The target is translation initiation factor 1A.

Target sequence: MEEIRVKLPEGEEVFGVVEQMLGCRKMYVKCSDGVRRLCRVPGRYARKIWVKPGDVVIVKPWEIQKDRGDVIFKYTAAQIDWLKRKGYLKFEEI

Starting binder sequence: SQELVQKRFMKEVEDFVDDLDDMVAAGELSEEQAEEGRRFARRAAAAVNRPAEELLGLIDLLWQVGDRFDRLAAANQ

Here is the predicted structure of the unmutated complex.
């Protein structure tokens, strides 16, 4: 069995596509629930996720302010292809 | 809720300081420049018991100040 394992959003987490970098690990992300969020990669530099416009990520929306979120995972191209084949991502959502 | 906002606020203060430390380690900020940011962070942390609405505004200020340090660090490269 050569099935790859691809992390999926859990609970309130959503998919997102990075639209615009704003500096200081901040970016606008268009999320799969239709919300455009001001997001940030949390944590220390050594553990930071490096993103650029077009990258596909997992976002955890803030409980206290739903138009903000944390970027907690970045997908590789192979994982994006898998997500598309399995129907988790639509072309228009990317 | 007040507690959830306080928790997020303190997380944002900690992330702000972590970013300064990372910039110093990368040679992008001097220790003197980073200490200015740390003093700001300490003053922000001291406000943690302010009402949630004020803490949300302070998160925005933390992000704005952090952006200025990010630009300064980039200019040093």
């Amino acid at each position: 069995m050569e099935e790859i394992r691809v992390k999926l959003p859990e609970g309130e987490e959503v998919f997102g596509v990075v639209e615009q970098m704003l500096g200081c690990r901040k970016m606008y992300v268009k999320c799969s629930d239709g919300v455009r969020r001001l997001c940030r990669v949390p944590g220390r530099y050594a553990r930071k996720i490096w993103v650029k416009p077009g990258d596909v990520v997992i976002v955890k929306p803030w409980e206290i302010q739903k138009d903000r979120g944390d970027v907690i995972f970045k997908y590789t191209a192979a994982q994006i292809d898998w997500l598309k084949r399995k129907g988790y991502l639509k072309f228009e959502e990317i | 809720s007040q507690e959830l906002v306080q928790k997020r606020f303190m997380k944002e203060v900690e992330d702000f300081v972590d970013d300064l430390d990372d910039m110093v380690a990368a040679g992008e900020l001097s220790e003197e420049q980073a200490e200015e940011g740390r003093r700001f962070a300490r003053r922000a942390a001291a406000a943690v018991n302010r009402p949630a609405e004020e803490l949300l505004g302070l998160i925005d200020l933390l992000w704005q100040v952090g952006d200025r340090f990010d630009r300064l660090a980039a200019a040093n490269q």

All structures and binding effects here are computed estimates, untested by experiment.

The first candidate changed K to R at position 11, in the binder's first helix, where the lysine grazed the target's P42 and D70. Predicted binding was preserved, and the parent stayed. The arginine formed a salt bridge with target D70 but also sat near target R44, so attraction and repulsion may have cancelled.

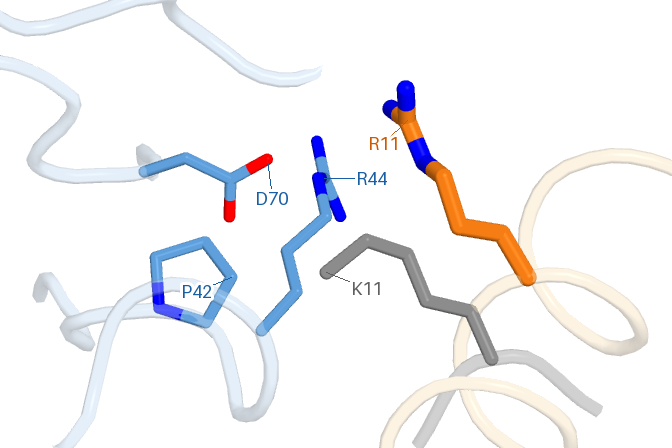
K to R at binder position 11 with target P42, R44 and D70; in the close-ups the old side chain is gray, the new one orange and target residues blue. In every panel, a dashed line is a polar contact in that particular model; the discussion ignores those that don't recur across predictions.

Next came D to E at position 21, a first-helix residue with no persistent target contact. The substitution was expected to leave the complex essentially unchanged. The glutamate found no partner either, although binder K11 gained a salt bridge with target D70.

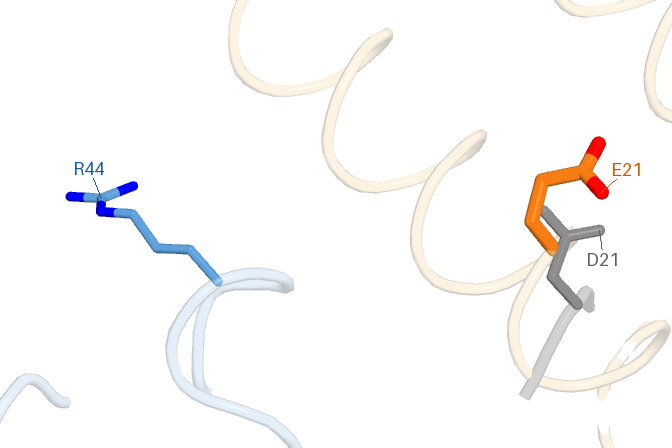
D to E at binder position 21, with target R44.

In the third helix, D to Y at position 60 replaced an aspartate paired with target R68. This was predicted to reduce affinity. The candidate could not be placed reliably on the target, so its contacts are unknown, but trading a charge pair for a bulky neutral ring is a plausible cause.

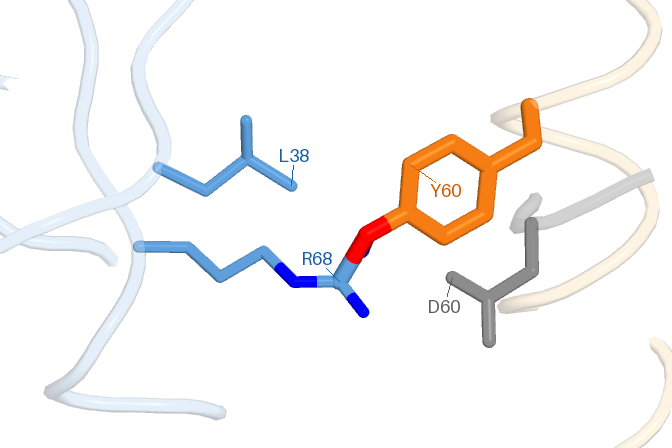
D to Y at binder position 60, with target L38 and R68.

Late in the first helix, D22 had no lasting contact with the target. With D to Y at position 22, the design was modelled to bind about as well as the parent. The ring lay against target R47, a contact that apparently added little.

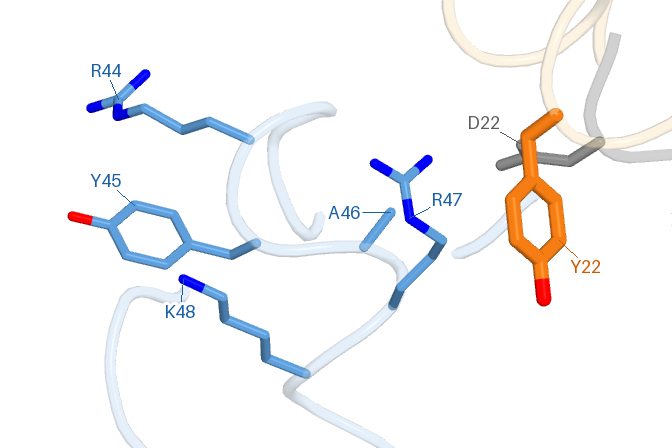
D to Y at binder position 22, with target R44, A46 and R47.

The same unengaged aspartate was the site of D to N at position 22. Predicted binding was enhanced, and this candidate became the parent. The asparagine only brushed target G43 and R47, while binder K11 paired with target D70 and binder D67 settled against target C24. A small amide may suit this spot, though such light contacts do not fully explain the gain.

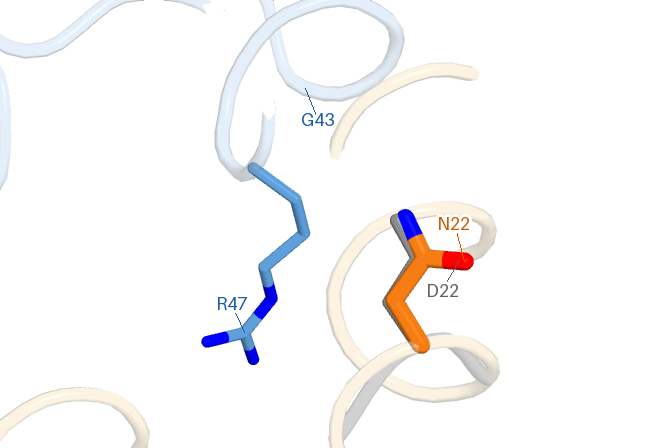
D to N at binder position 22, with the old binder laid onto the new pose and target G43 and R47 drawn.

Next door, D to N at position 21 neutralized an aspartate that still had no regular partner. No real change in the complex was expected, and N21 was not kept. It too stayed clear of the target, while binder R8 came near the like charge of target R40.

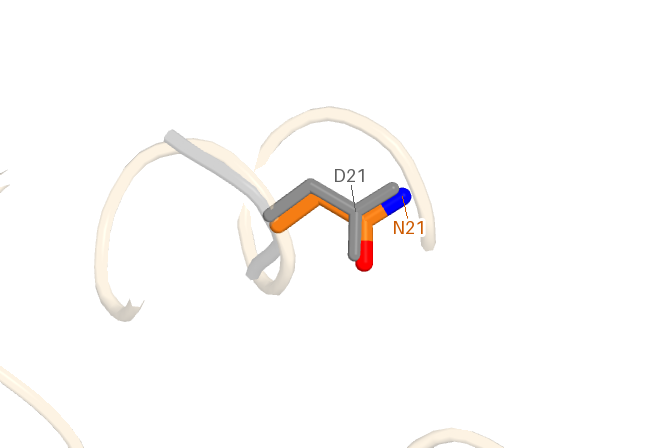
D to N at binder position 21, with no target residue close enough to draw.

R to M at position 8 removed a first-helix arginine that rested against target W62 and I64 and formed a salt bridge with target D70. This was computed to reduce affinity sharply. No trustworthy bound arrangement emerged, leaving it unclear what the methionine failed to supply.

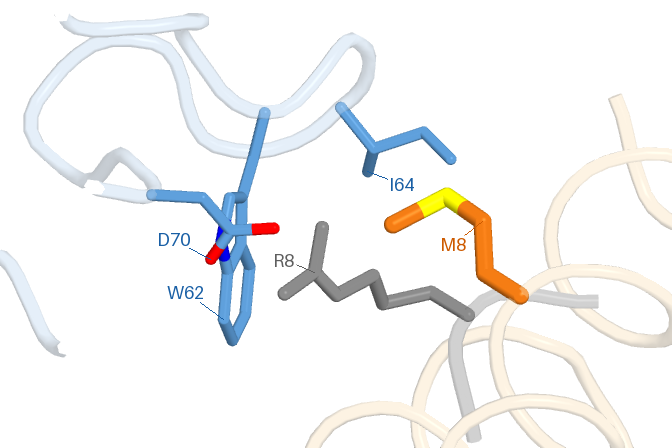
R to M at binder position 8, with target W62, I64 and D70.

Further along that helix, D19 formed a salt bridge with target R25. With D to L at position 19, the design was predicted to bind far more strongly, and it became the parent, carrying N22 along. The leucine nestled against target R25 and G43. Binder N22 now hydrogen-bonded to the backbone of target G43, and binder D18 met target R44, although binder W63 lost target L38 and binder K11 approached target K60. An arginine's stem and a glycine offer surface that a nonpolar side chain can cover, and covering it was probably worth more than the charge pair.

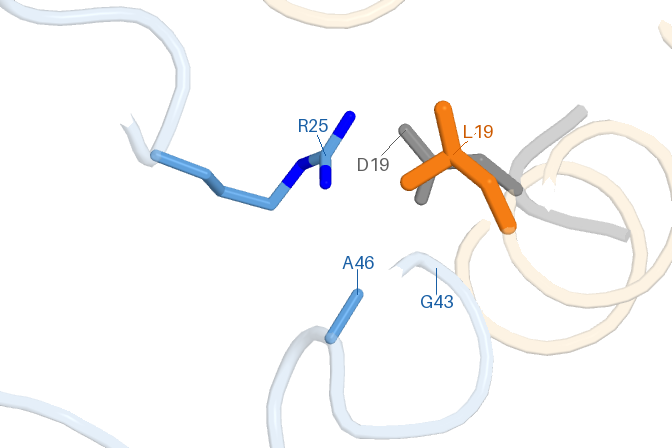
D to L at binder position 19, with target R25, G43 and A46.

On this parent, R to Q at position 8 again replaced the arginine touching target W62, I64 and D70. Modelled binding was preserved, and the parent was retained. The glutamine held on to W62 and I64 without the salt bridge, while binder K7 paired with target E63 and binder D15 with target R40. The positive charge thus seemed dispensable, at least here. Methionine had been tested on a different parent, so the two are not strictly comparable.

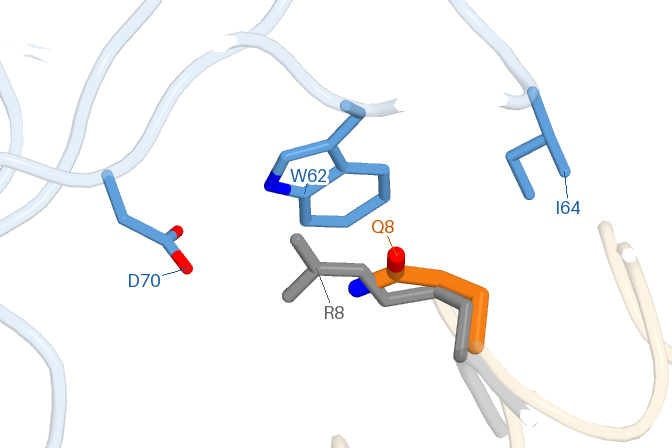
R to Q at binder position 8, with target W62, I64 and D70.

The binder's own D70, in the third helix, lay against target C24 and paired with target R25. D to N at position 70 was expected to weaken the complex greatly. The asparagine only skimmed those residues. Binder N22 also lost its hydrogen bonds to the backbone of target R44 and A46, and binder K11 lost its salt bridge. Since the two side chains are nearly the same shape, the negative charge was probably what mattered.

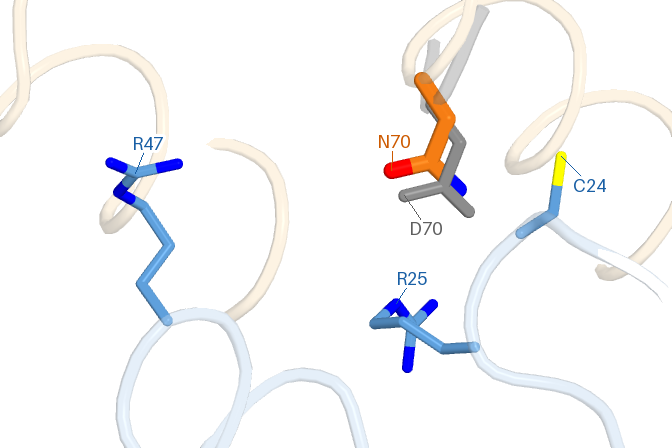
D to N at binder position 70, with target C24, R25 and R47.

N to Q at position 22 lengthened the amide that hydrogen-bonded to the backbone of target G43, R44 and A46. The prediction was for lower affinity. The glutamine kept the bonds to G43 and R44 and leaned on R44, but missed A46. Binder E28 stopped resting against target R47, while binder W63 regained target L38. Asparagine probably fitted this stretch of backbone better than the longer amide, or than aspartate and tyrosine, which lack an amide donor.

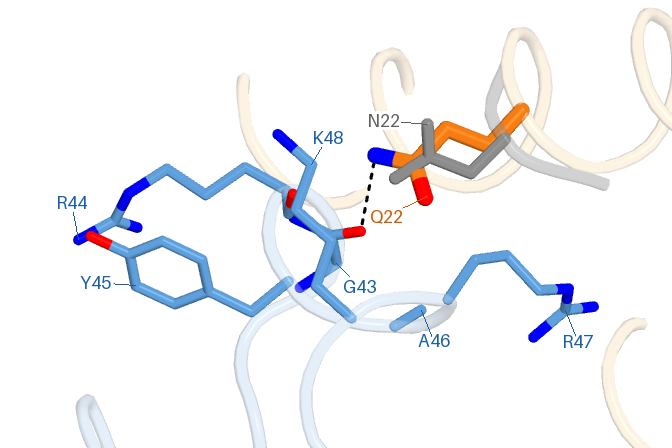
N to Q at binder position 22, with target G43, R44, A46 and R47.

The adjacent M23 made only glancing contact with target R47. With M to D at position 23, the design was computed to bind far more weakly. The aspartate did form a salt bridge with R47, and binder A26 reached that arginine too, but binder N22 lost its bonds to target R44 and A46. The new pair may have distorted the local fit, or the methionine may have supported the binder's own fold.

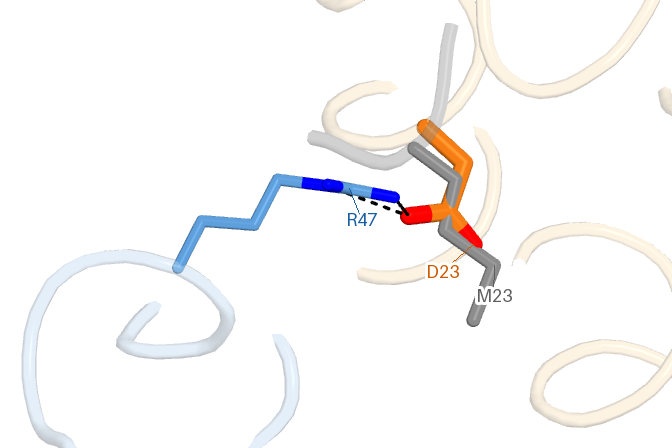
M to D at binder position 23, with target R47.

In the loop after the first helix, E to R at position 28 reversed the charge of a residue that lay against target R47 and paired with it. Predicted binding was about the same, and the parent stood. The arginine made no sustained contact, and binder N22 gave up its bond to target A46 while coming to rest against R47. The loop's salt bridge, probably exposed to solvent, seemed to contribute little.

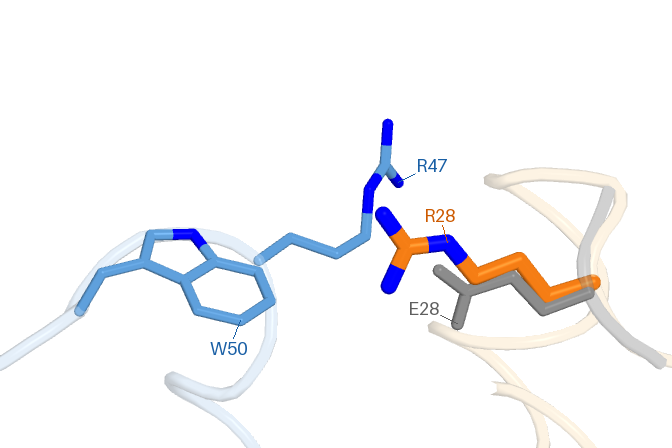
E to R at binder position 28, with target R47 and W50.

D to H at position 67 altered a third-helix aspartate that touched target C24 and paired with target K26. The complex was expected to be much weaker. The histidine kept C24 but lost the salt bridge, and binder R8 moved near target R40. As at binder position 70, this basic patch appeared to need an acid.

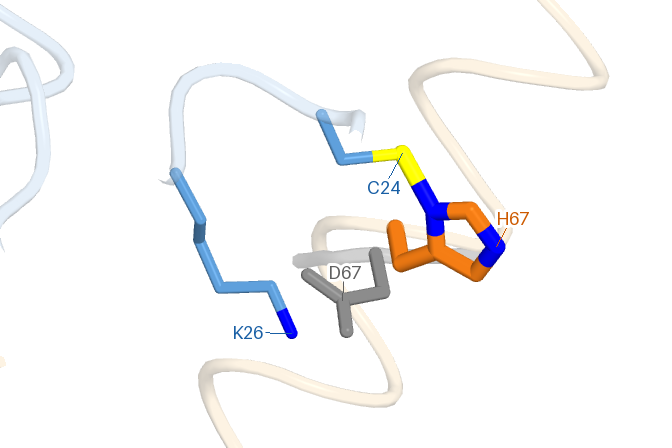
D to H at binder position 67, with target C24 and K26.

In the same helix, I to A at position 59 trimmed a side chain that sat against target W62. This was modelled as a large loss of affinity. The alanine no longer reached the target, and binder K11 lost its salt bridge with target D70. The isoleucine's nonpolar bulk probably helped seat the binder on the tryptophan.

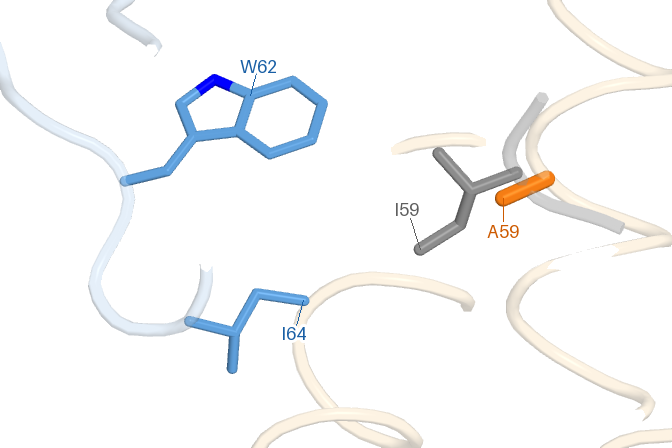
I to A at binder position 59, with target W62 and I64.

Near the binder's N terminus, V5 touched target I64. With V to Y at position 5, predicted binding matched the parent's, and the valine stayed. The tyrosine made the same contact, suggesting that this edge had room for a ring but offered it nothing extra.

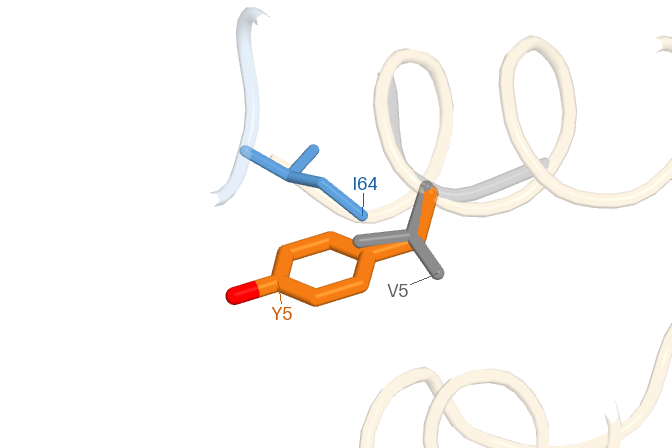
V to Y at binder position 5, with target I64.

R to A at position 8 cut back the arginine that contacted target W62, I64 and D70. Computed binding was diminished. The alanine touched only I64, binder V5 lost that residue, and binder K11 lost its salt bridge. Set beside glutamine, this suggested that reaching W62 mattered, though length alone cannot account for the methionine result.

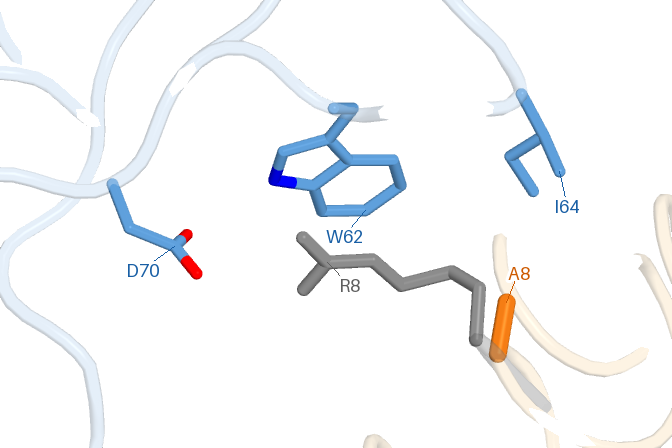
R to A at binder position 8, with target W62, I64 and D70.

E to F at position 28 replaced the loop glutamate that rested on and paired with target R47. The complex was expected to be about as stable as before, and the substitution was not adopted. The ring lay against R47, binder W63 regained target L38, and binder N22 lost its bond to target A46. Again the salt bridge seemed optional.

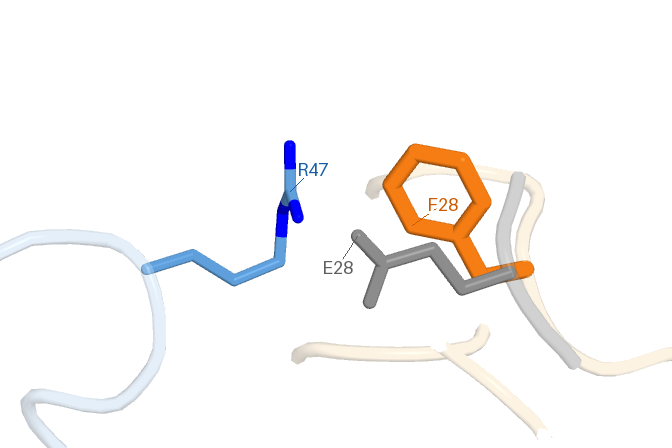
E to F at binder position 28, with target R47.

The best design overall combined D to N at position 22 with D to L at position 19. It had a confidently modelled interface and was predicted to bind far better than the starting design.

Final binder sequence: SQELVQKRFMKEVEDFVDLLDNMVAAGELSEEQAEEGRRFARRAAAAVNRPAEELLGLIDLLWQVGDRFDRLAAANQ

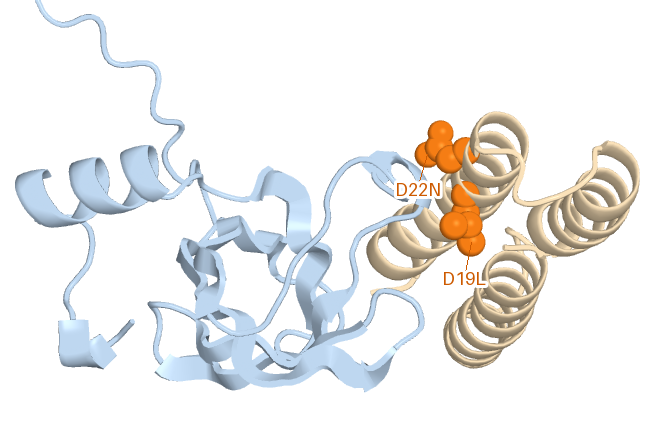
The final complex, with the target pale blue, the binder pale orange and the side chains that differ from the start as orange spheres.

Against this target, the predictions favor acids at binder positions 60, 67 and 70, facing target R68, K26 and R25. Around target W62 they favor nonpolar bulk at binder position 59 and a long polar side chain, arginine or glutamine, at position 8. Binder W63 also lay against target W62, K26 and R40, but was never varied. Near target G43 they favor leucine at binder position 19 and asparagine at 22, whose short amide can bond to the target's backbone. Binder positions 5, 11, 21 and 28 tolerated the substitutions tried.

The predictions argue against replacing those third-helix acids, shrinking binder positions 8 or 59, putting methionine at 8, or lengthening the amide at 22. They also argue against offering an acid to every target arginine: aspartate formed salt bridges at both binder positions 19 and 23, yet at each a nonpolar side chain gave far better predicted binding.